Designing a nanobody against a helix-turn-helix protein

Our target is a helix-turn-helix protein from Actinomycetes, possibly a single domain of it. The site is a largely helical surface, with nonpolar side chains lying among polar and charged ones.

Here is the target: MGFLVRKDFGAAVANAVTPRLVIQPYRAGGQAQYIESPVPPEPDDAPVARSLGWALEHLAEPIGVPDLARQAGLSPRTYLRHFVRATGTTPGKWLIAQRVQAALTMLETGDAPVEEIAAAAGFATPVTLRHHFGKLLQTSPSAYRRTFRECRAE

And here is our starting binder, a nanobody: QVQLVESGGGLVQTGDSLRLSCAASGRTGLIYIMGWFRQAPGKERELVAAIRIQSGITYYADFAKGRFTISRDNAKNMLYLRMSSLKPEDTAVYYCAAENKLLVDFTAEQFNYWGQGTQVTVSS

Folding the sequences together gives this model.
Amino acid sequence: MGFLVRKDFGAAVANAVTPRLVIQPYRAGGQAQYIESPVPPEPDDAPVARSLGWALEHLAEPIGVPDLARQAGLSPRTYLRHFVRATGTTPGKWLIAQRVQAALTMLETGDAPVEEIAAAAGFATPVTLRHHFGKLLQTSPSAYRRTFRECRAE
Amino acid sequence: QVQLVESGGGLVQTGDSLRLSCAASGRTGLIYIMGWFRQAPGKERELVAAIRIQSGITYYADFAKGRFTISRDNAKNMLYLRMSSLKPEDTAVYYCAAENKLLVDFTAEQFNYWGQGTQVTVSS
Repeated sequence: MGFLVRKDFGAAVANAVTPRLVIQPYRAGGQAQYIESPVPPEPDDAPVARSLGWALEHLAEPIGVPDLARQAGLSPRTYLRHFVRATGTTPGKWLIAQRVQAALTMLETGDAPVEEIAAAAGFATPVTLRHHFGKLLQTSPSAYRRTFRECRAE
Repeated sequence: QVQLVESGGGLVQTGDSLRLSCAASGRTGLIYIMGWFRQAPGKERELVAAIRIQSGITYYADFAKGRFTISRDNAKNMLYLRMSSLKPEDTAVYYCAAENKLLVDFTAEQFNYWGQGTQVTVSS
């Protein structure tokens, strides 16, 4: 009886995100609201915060730093300066990290092949996904999925 | 800089429930993961539970599964650990931790931001 309740807690939360949520991020409103909630407290960082919310809704599209700056209503130079001040990283690195995070979520919550995950997360190719995934996480998408499934099956 | 402050520890009896809280402040906008760790006297700091801030996906140590629940309130920058069916072996200092890098390995060495800890003591 107690063990069923424990597993329900983990399973319920683990099923919060699916490939459809990545494809249509705005339908995962709680997640979109969550992302916009961590807005830095500085008043002149609000445009950067809005661009972060927009980026997450359009992650699978071929967007880049110029698109983010446009959404913030800032020149690219001003956007970069404000972004680095607010976040401690660059917009390009941030965007790559968000795409890798989306891929992690799809690896954890579904069975889609890595090829489909790369496209759904906004990478031009599976090679590019594997490169950034390996650089950031020191493992491959396939190896991670295998390890994750083994840990959950225990 | 990210600051974490735990609260809610105390002395309870075997079988009791307790809720720990962690308030996060500072540059919290890029925290990817938060978690709870614990350290009993003479032991290493070990993962209790972790949560990915964006997706809400949770991870639990084996001893915590089914008894402990990690959750968050992103609007308030709060992290919680609800502990139920507490046992004497759950006695430890409990720490809130956060990291602004993506992680797939949730050992204590991977987290750079830590609270001061809150003592939980479970008596027989």

The structures and outcomes we will see are a model's predictions, plausible but never checked by experiment. Numbering runs sequentially along each chain, without an antibody scheme.

At the start, the binder's CDR1 loop meets the target's Arg85, Thr87, Gln98 and Gln101. CDR2 gathers around the target's Gln101 to Glu108, while CDR3 lies against nonpolar target residues including Val100, Leu104 and Leu137. Each variant carries several replacements in the binder, so we must assign credit cautiously.

1. We begin with G29Y, I57V and A108P. Gly29 grazes the target's Pro38, Ile57 rests on its Thr105 and Glu108, and Ala108 has no stable contact. Against the starting design, the prediction comes out better, and we carry all three forward. In a new pose, Tyr29 lies against the target's Leu52 and hydrogen-bonds to the Ala86 backbone. Val57 makes only glancing contacts and Pro108 none, so the added aromatic ring is the likeliest contributor.

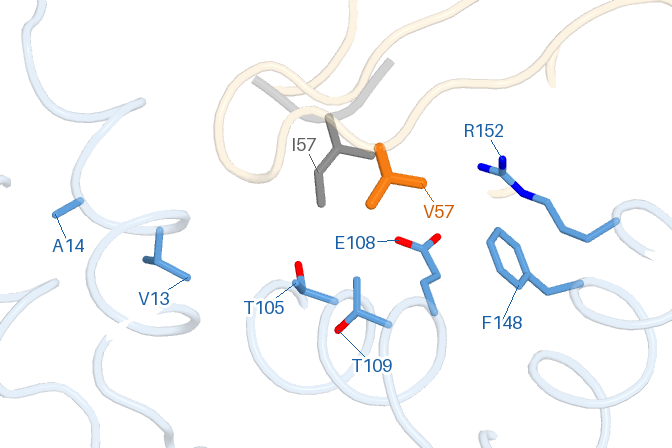
I57V near the target's Thr105, Glu108, Thr109, Phe148 and Arg152, with the old side chain gray, the new one orange and target residues blue. Here and below, any dashes link polar atoms that lie close in one sampled model; some don't hold up in repeat predictions, and the text doesn't count them.

2. Next come R27Q, T28Q, Y32D and S55T. Arg27 hydrogen-bonds to the target's Arg85 backbone, Tyr32 to its Gln98, and Ser55 rests on its Thr105; Thr28 is free. The predicted effect on binding is strongly unfavorable. The pose changes, with Gln27 bonding to the target's Asp45 and Ala86 backbone and Thr55 staying on Thr105. Asp32 hardly reaches Gln98 or Gln101, so losing the tyrosine's length and flat surface may be part of the cost.

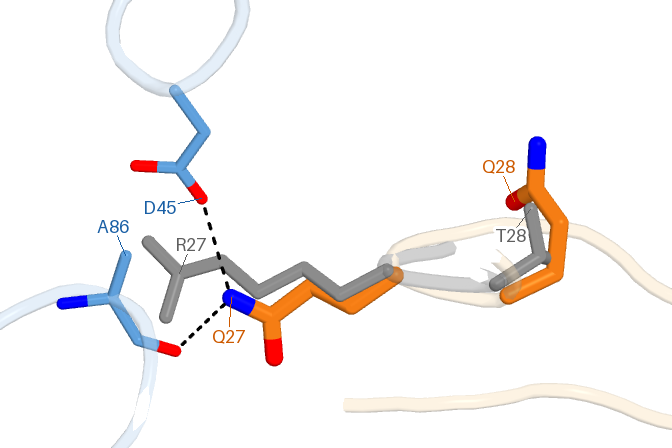
R27Q and T28Q with the target's Asp45 and Ala86, the old binder overlaid on the new pose.

3. K101R, L103I and D105S alter CDR3 residues that have no lasting hold on the target. Judged against the best design so far, they confer essentially no change in predicted binding, and we leave them behind. Although the pose differs, the only new contact at these positions is Ile103 brushing the target's Leu137. They probably have little to gain or lose here.

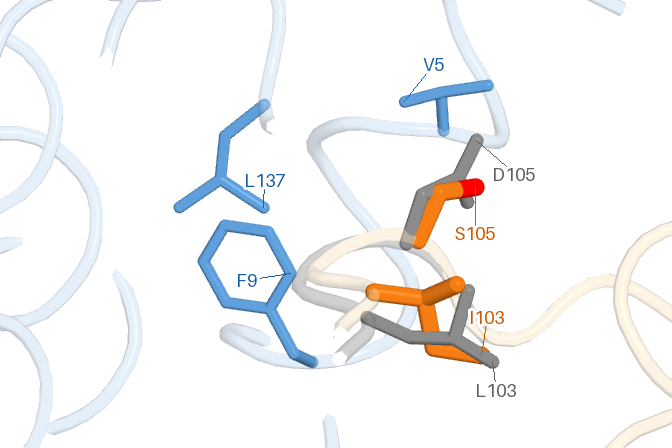
D105S and L103I with the target's Val5, Phe9 and Leu137, the old binder overlaid on the new pose.

4. Now take T28L, V57I, D105R and P108A. Of the old residues, only Val57 reaches the target, lightly, around Glu108 and Phe148. This set is expected to leave binding about as it is, and is not kept. The pose shifts and Ile57 settles on the target's Glu108, while the others remain out of contact. Notice that two of our first replacements have been undone at no apparent cost, which points toward Tyr29 as the source of that gain.

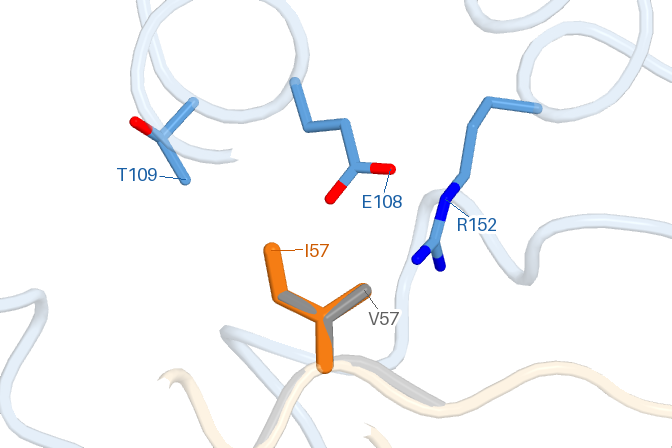
V57I with the target's Glu108, Thr109 and Arg152, the old binder overlaid on the new pose.

5. This variant combines G26Y, Y32L, L102G and L103F. Tyr32 engages the target's Gln98 and Gln101, Leu102 sits against its Val100 and Gln101, and Gly26 and Leu103 have no regular partner. Beside the best design so far, the prediction is far worse. No reliable pose emerges, so we cannot read new contacts. Plausibly, glycine strips away nonpolar packing while leucine gives up the tyrosine's hydrogen bond.

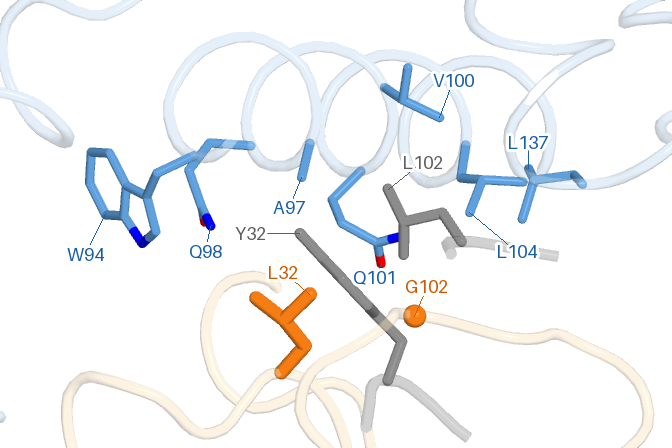
L102G and Y32L near the target's Gln98, Val100, Gln101 and Leu104.

6. I33V, E99T, N100S and L103I all replace residues without a consistent target contact. Their predicted effect on binding is favorable, and this becomes the best design so far, keeping the replacements from variant 1. The pose changes, but among the new residues only Ile103 meets the target, skimming Leu104 and Leu137. These contacts do not explain the gain, and L103I also appeared in the neutral variant 3. Perhaps the loops are supported differently.

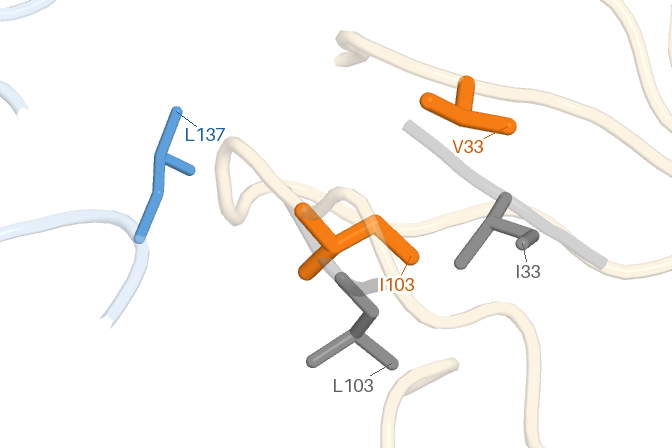
L103I and I33V with the target's Leu137.

7. We turn to R27E, Y29F and Y59W. Arg27 now forms a salt bridge with the target's Asp45, alongside its bond to the Arg85 backbone. Tyr29 covers the target's Ala49, Leu52 and Ala86, bonding to the Ala86 backbone, and Tyr59 bonds to its Glu108 and leans on Phe148. Judged against the best design so far, this trio diminishes predicted binding. In a different pose, Glu27 only grazes Ala86, Phe29 moves to Thr87, and Trp59 keeps packing but loses the hydrogen bond. Reversing a charge and removing both hydroxyls probably sacrifices useful polar pairing.

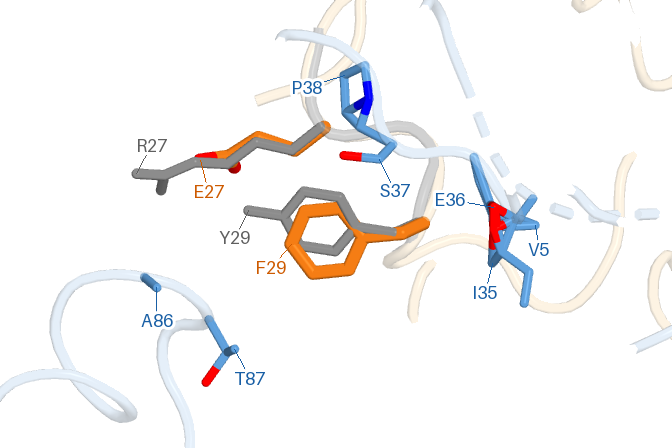
Y29F and R27E with target residues including Pro38, Ala86 and Thr87, the old binder overlaid on the new pose.

8. Consider S55A, Y59E and L102F. Ser55 touches the target's Thr105, Tyr59 its Glu108 and Phe148, and Leu102 its Val100, Gln101 and Leu137. These replacements are expected to weaken binding sharply, and the model finds no convincing pose. Glu59 would bring negative charge toward the target's Glu108, and Phe102 may be too bulky for the space leucine fills.

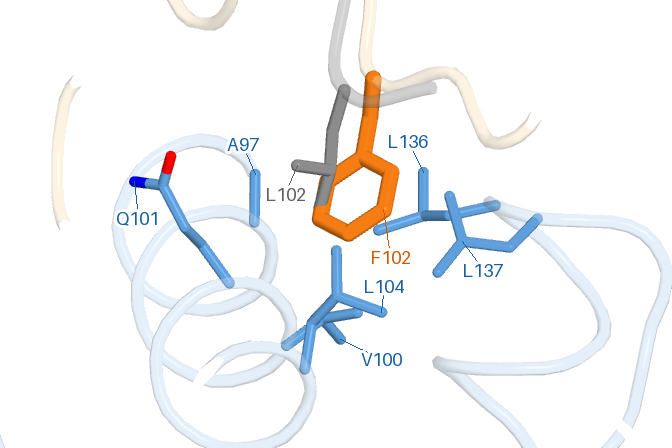
L102F among the target's Val100, Gln101, Leu104 and Leu137, the variant overlaid on the earlier pose.

9. Here we have L30F, S55R, Y59S and I103T. Leu30 rests on the target's Thr87, Ser55 on Thr105, and Tyr59 on Phe148 while bonding to Glu108; Ile103 skims Leu104 and Leu137. The computed result is far worse than the best design so far. In the changed pose, Phe30 adds the target's Leu52 and Trp94, Arg55 stays on Thr105, and Thr103 brushes Leu137. Ser59 loses touch altogether, suggesting that a hydroxyl is little use there without the ring that gives it reach.

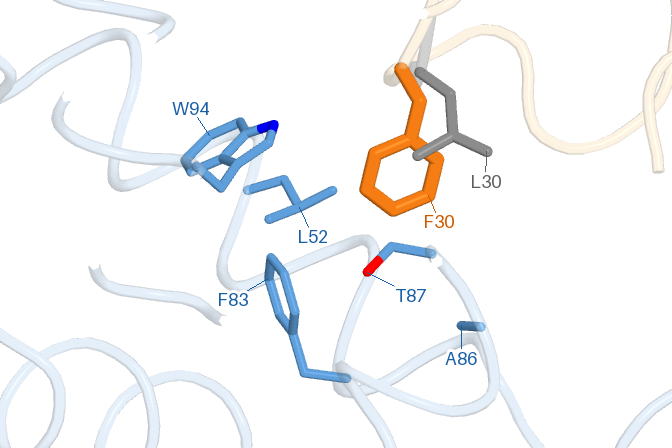
L30F among the target's Leu52, Thr87 and Trp94, the old binder overlaid on the new pose.

10. Next are R27K, Y32G, R52T and S55N. Arg27 pairs with the target's Asp45, Tyr32 with Gln98, and Ser55 touches Thr105. Arg52 lies across the target's Leu104 and forms a salt bridge with Glu108. The modelled effect on binding is heavily unfavorable. The binder repositions, and Lys27 bonds to the target's Arg85 and Ala86 backbone but lacks the salt bridge. Gly32 and Thr52 lose contact, probably being too short, and Asn55 scarcely meets Thr105.

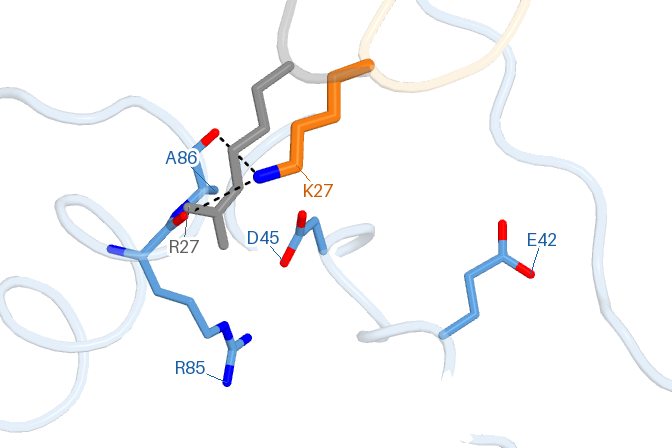
R27K with the target's Glu42, Asp45, Arg85 and Ala86.

11. Now come Y32F, R52V, S55F and V104F. Tyr32, Arg52 and Ser55 hold the target's Gln98, Glu108 and Thr105 respectively, and Val104 nestles against its Leu104, Leu137 and Tyr144. Relative to the best design so far, predicted binding is greatly diminished, with no dependable pose. The likely trouble is twofold: positions 32 and 52 can no longer make their polar bonds, and large rings arrive where small side chains fitted.

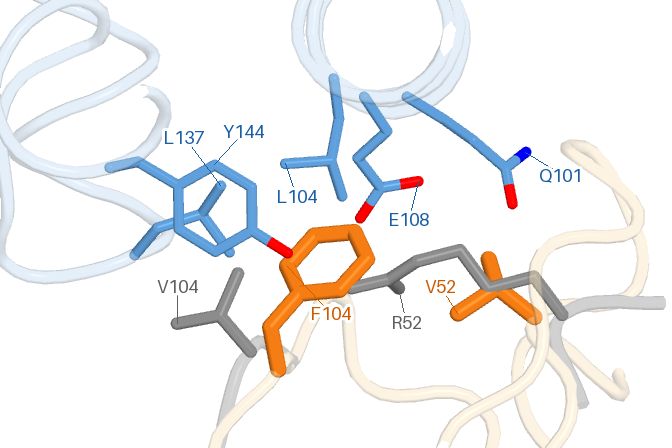
V104F and R52V near the target's Leu104, Glu108, Leu137 and Tyr144, the variant overlaid on the earlier pose.

12. R52Y, V57R and L102Y replace the arginine paired with the target's Glu108, the valine now resting on its Phe148, and the leucine against its Val100 and Leu137. We expect much weaker binding, and the model cannot place the binder with confidence. Tyrosine cannot supply the salt bridge at 52, and at 102 it may crowd the target, as phenylalanine might have done.

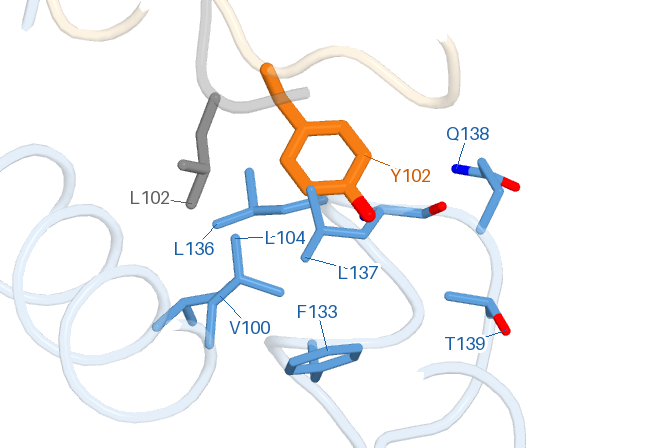
L102Y among the target's Val100, Leu104, Leu136 and Leu137, the variant overlaid on the earlier pose.

13. Take Y29N, L30I, Y32F and Q54R. Tyr29 covers the target's Ala49, Leu52 and Ala86, Leu30 touches Thr87, and Tyr32 and Gln54 hydrogen-bond to Gln98 and Gln101 respectively. The prediction falls far below the best design so far. In a new pose, Asn29 hardly contacts that nonpolar patch, while Ile30 keeps Thr87. Phe32 still lies against both target glutamines, and Arg54 against Leu56 and Gln101, but neither makes a hydrogen bond. Packing alone seems insufficient here, though Asn29 could also account for the loss.

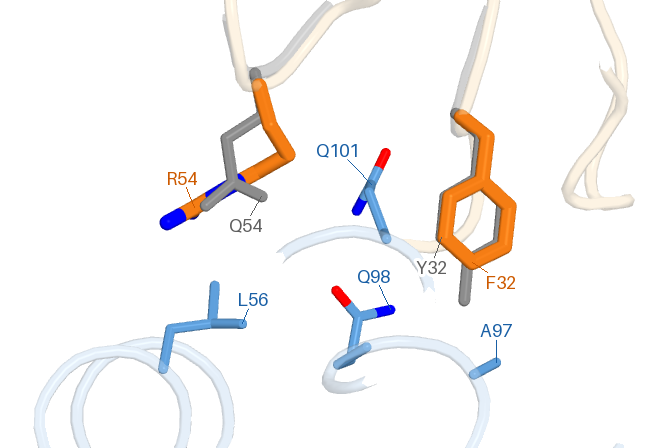
Q54R and Y32F with the target's Leu56, Gln98 and Gln101, the old binder overlaid on the new pose.

14. With R27Q, L30F and V57I, we replace the residues meeting the target's Asp45 and Arg85, its Thr87, and its Phe148. The predicted effect on binding is unfavorable. The pose changes, Phe30 spreads across the target's Leu52, Ala86, Thr87 and Trp94, and Ile57 moves to Glu108. Gln27 merely brushes Arg85 and Ala86, so the extra packing apparently does not repay the arginine's lost bonds.

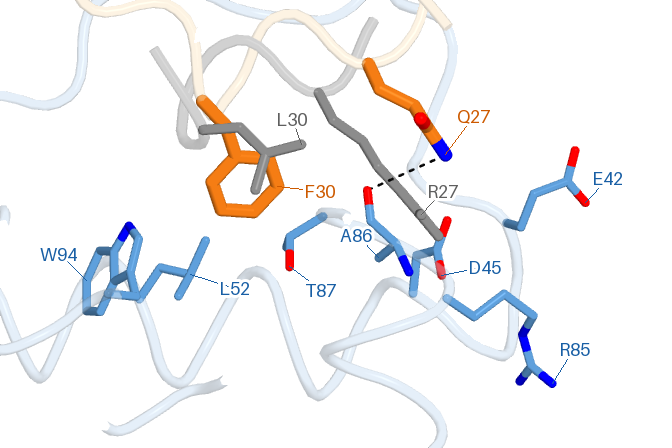
R27Q and L30F with the target's Asp45, Leu52, Arg85, Thr87 and Trp94.

15. This variant carries R27Q, L30M, Y32D and Y59N. The old residues meet the target's Asp45, Thr87, Gln98 and Glu108, in that order. Judged against the best design so far, it confers weaker predicted binding. In an altered pose, Met30 keeps Thr87 and Asp32 finds a hydrogen bond to the target's Gln101. But Gln27 only grazes Asp45 and Ala86, and Asn59 only Arg152. The shorter side chains probably cannot preserve the original polar network.

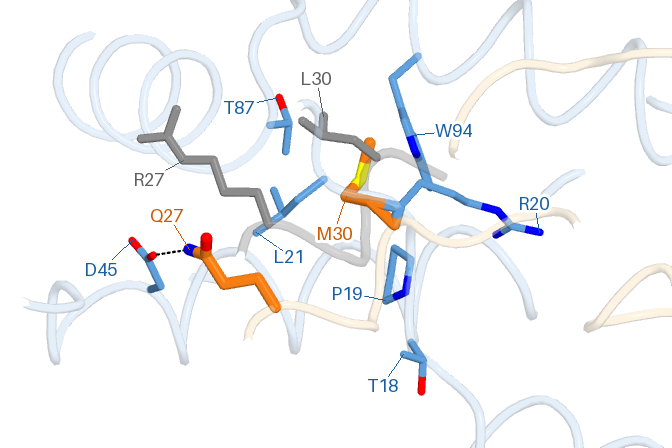
R27Q and L30M with target residues including Asp45, Thr87 and Trp94.

16. Now we try R27E, L30F, T58S and I103V. Arg27 pairs with the target's Asp45, Leu30 touches Thr87, the backbone of Thr58 bonds to Arg152, and Ile103 skims Leu104 and Leu137. These replacements are expected to weaken binding. The pose shifts, leaving Phe30 on Thr87, Val103 just reaching Leu137, Glu27 just reaching Ala86, and Ser58 out of contact. Even the unchanged Tyr29 loses its bond to the target's Ala86 backbone. Repulsion between Glu27 and the target's Asp45 may be unsettling the loop.

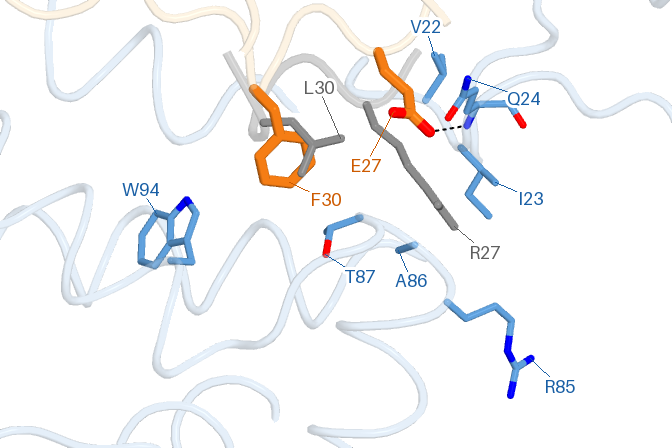
R27E and L30F with target residues including Arg85, Ala86, Thr87 and Trp94.

The best design overall is therefore variant 6, carrying G29Y, I33V, I57V, E99T, N100S, L103I and A108P. Its interface is modelled with confidence, and it is predicted to bind far better than the start.

Here is its sequence: QVQLVESGGGLVQTGDSLRLSCAASGRTYLIYVMGWFRQAPGKERELVAAIRIQSGVTYYADFAKGRFTISRDNAKNMLYLRMSSLKPEDTAVYYCAATSKLIVDFTPEQFNYWGQGTQVTVSS

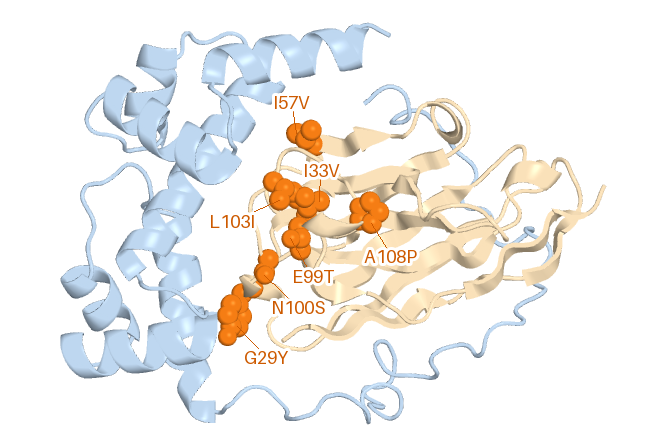
The final complex, with the target pale blue, the binder pale orange and side chains that differ from the start as orange spheres.

So what does this target want? Remembering that no replacement was tested alone, the predictions favor arginine at binder position 27, pairing with the target's Asp45 despite the nearby positive charge of Arg85. They favor tyrosines that both pack and hydrogen-bond: at 29 against the target's Leu52 and Ala86, at 32 against Gln98 and Gln101, and at 59 against Glu108 and Phe148. The binder's Arg52 supplies a salt bridge to the target's Glu108, and its Gln54 a hydrogen bond to Gln101.

For the nonpolar patch around the target's Val100, Leu104 and Leu137, the predictions favor modest aliphatic side chains, the binder's Leu102 and Val104. Leucine at 30 and serine at 55 suffice, while 57 appears to accept valine or isoleucine. They argue against acids at 27, 32 or 59, rings at 102 or 104, and trading away polar bonds for extra packing.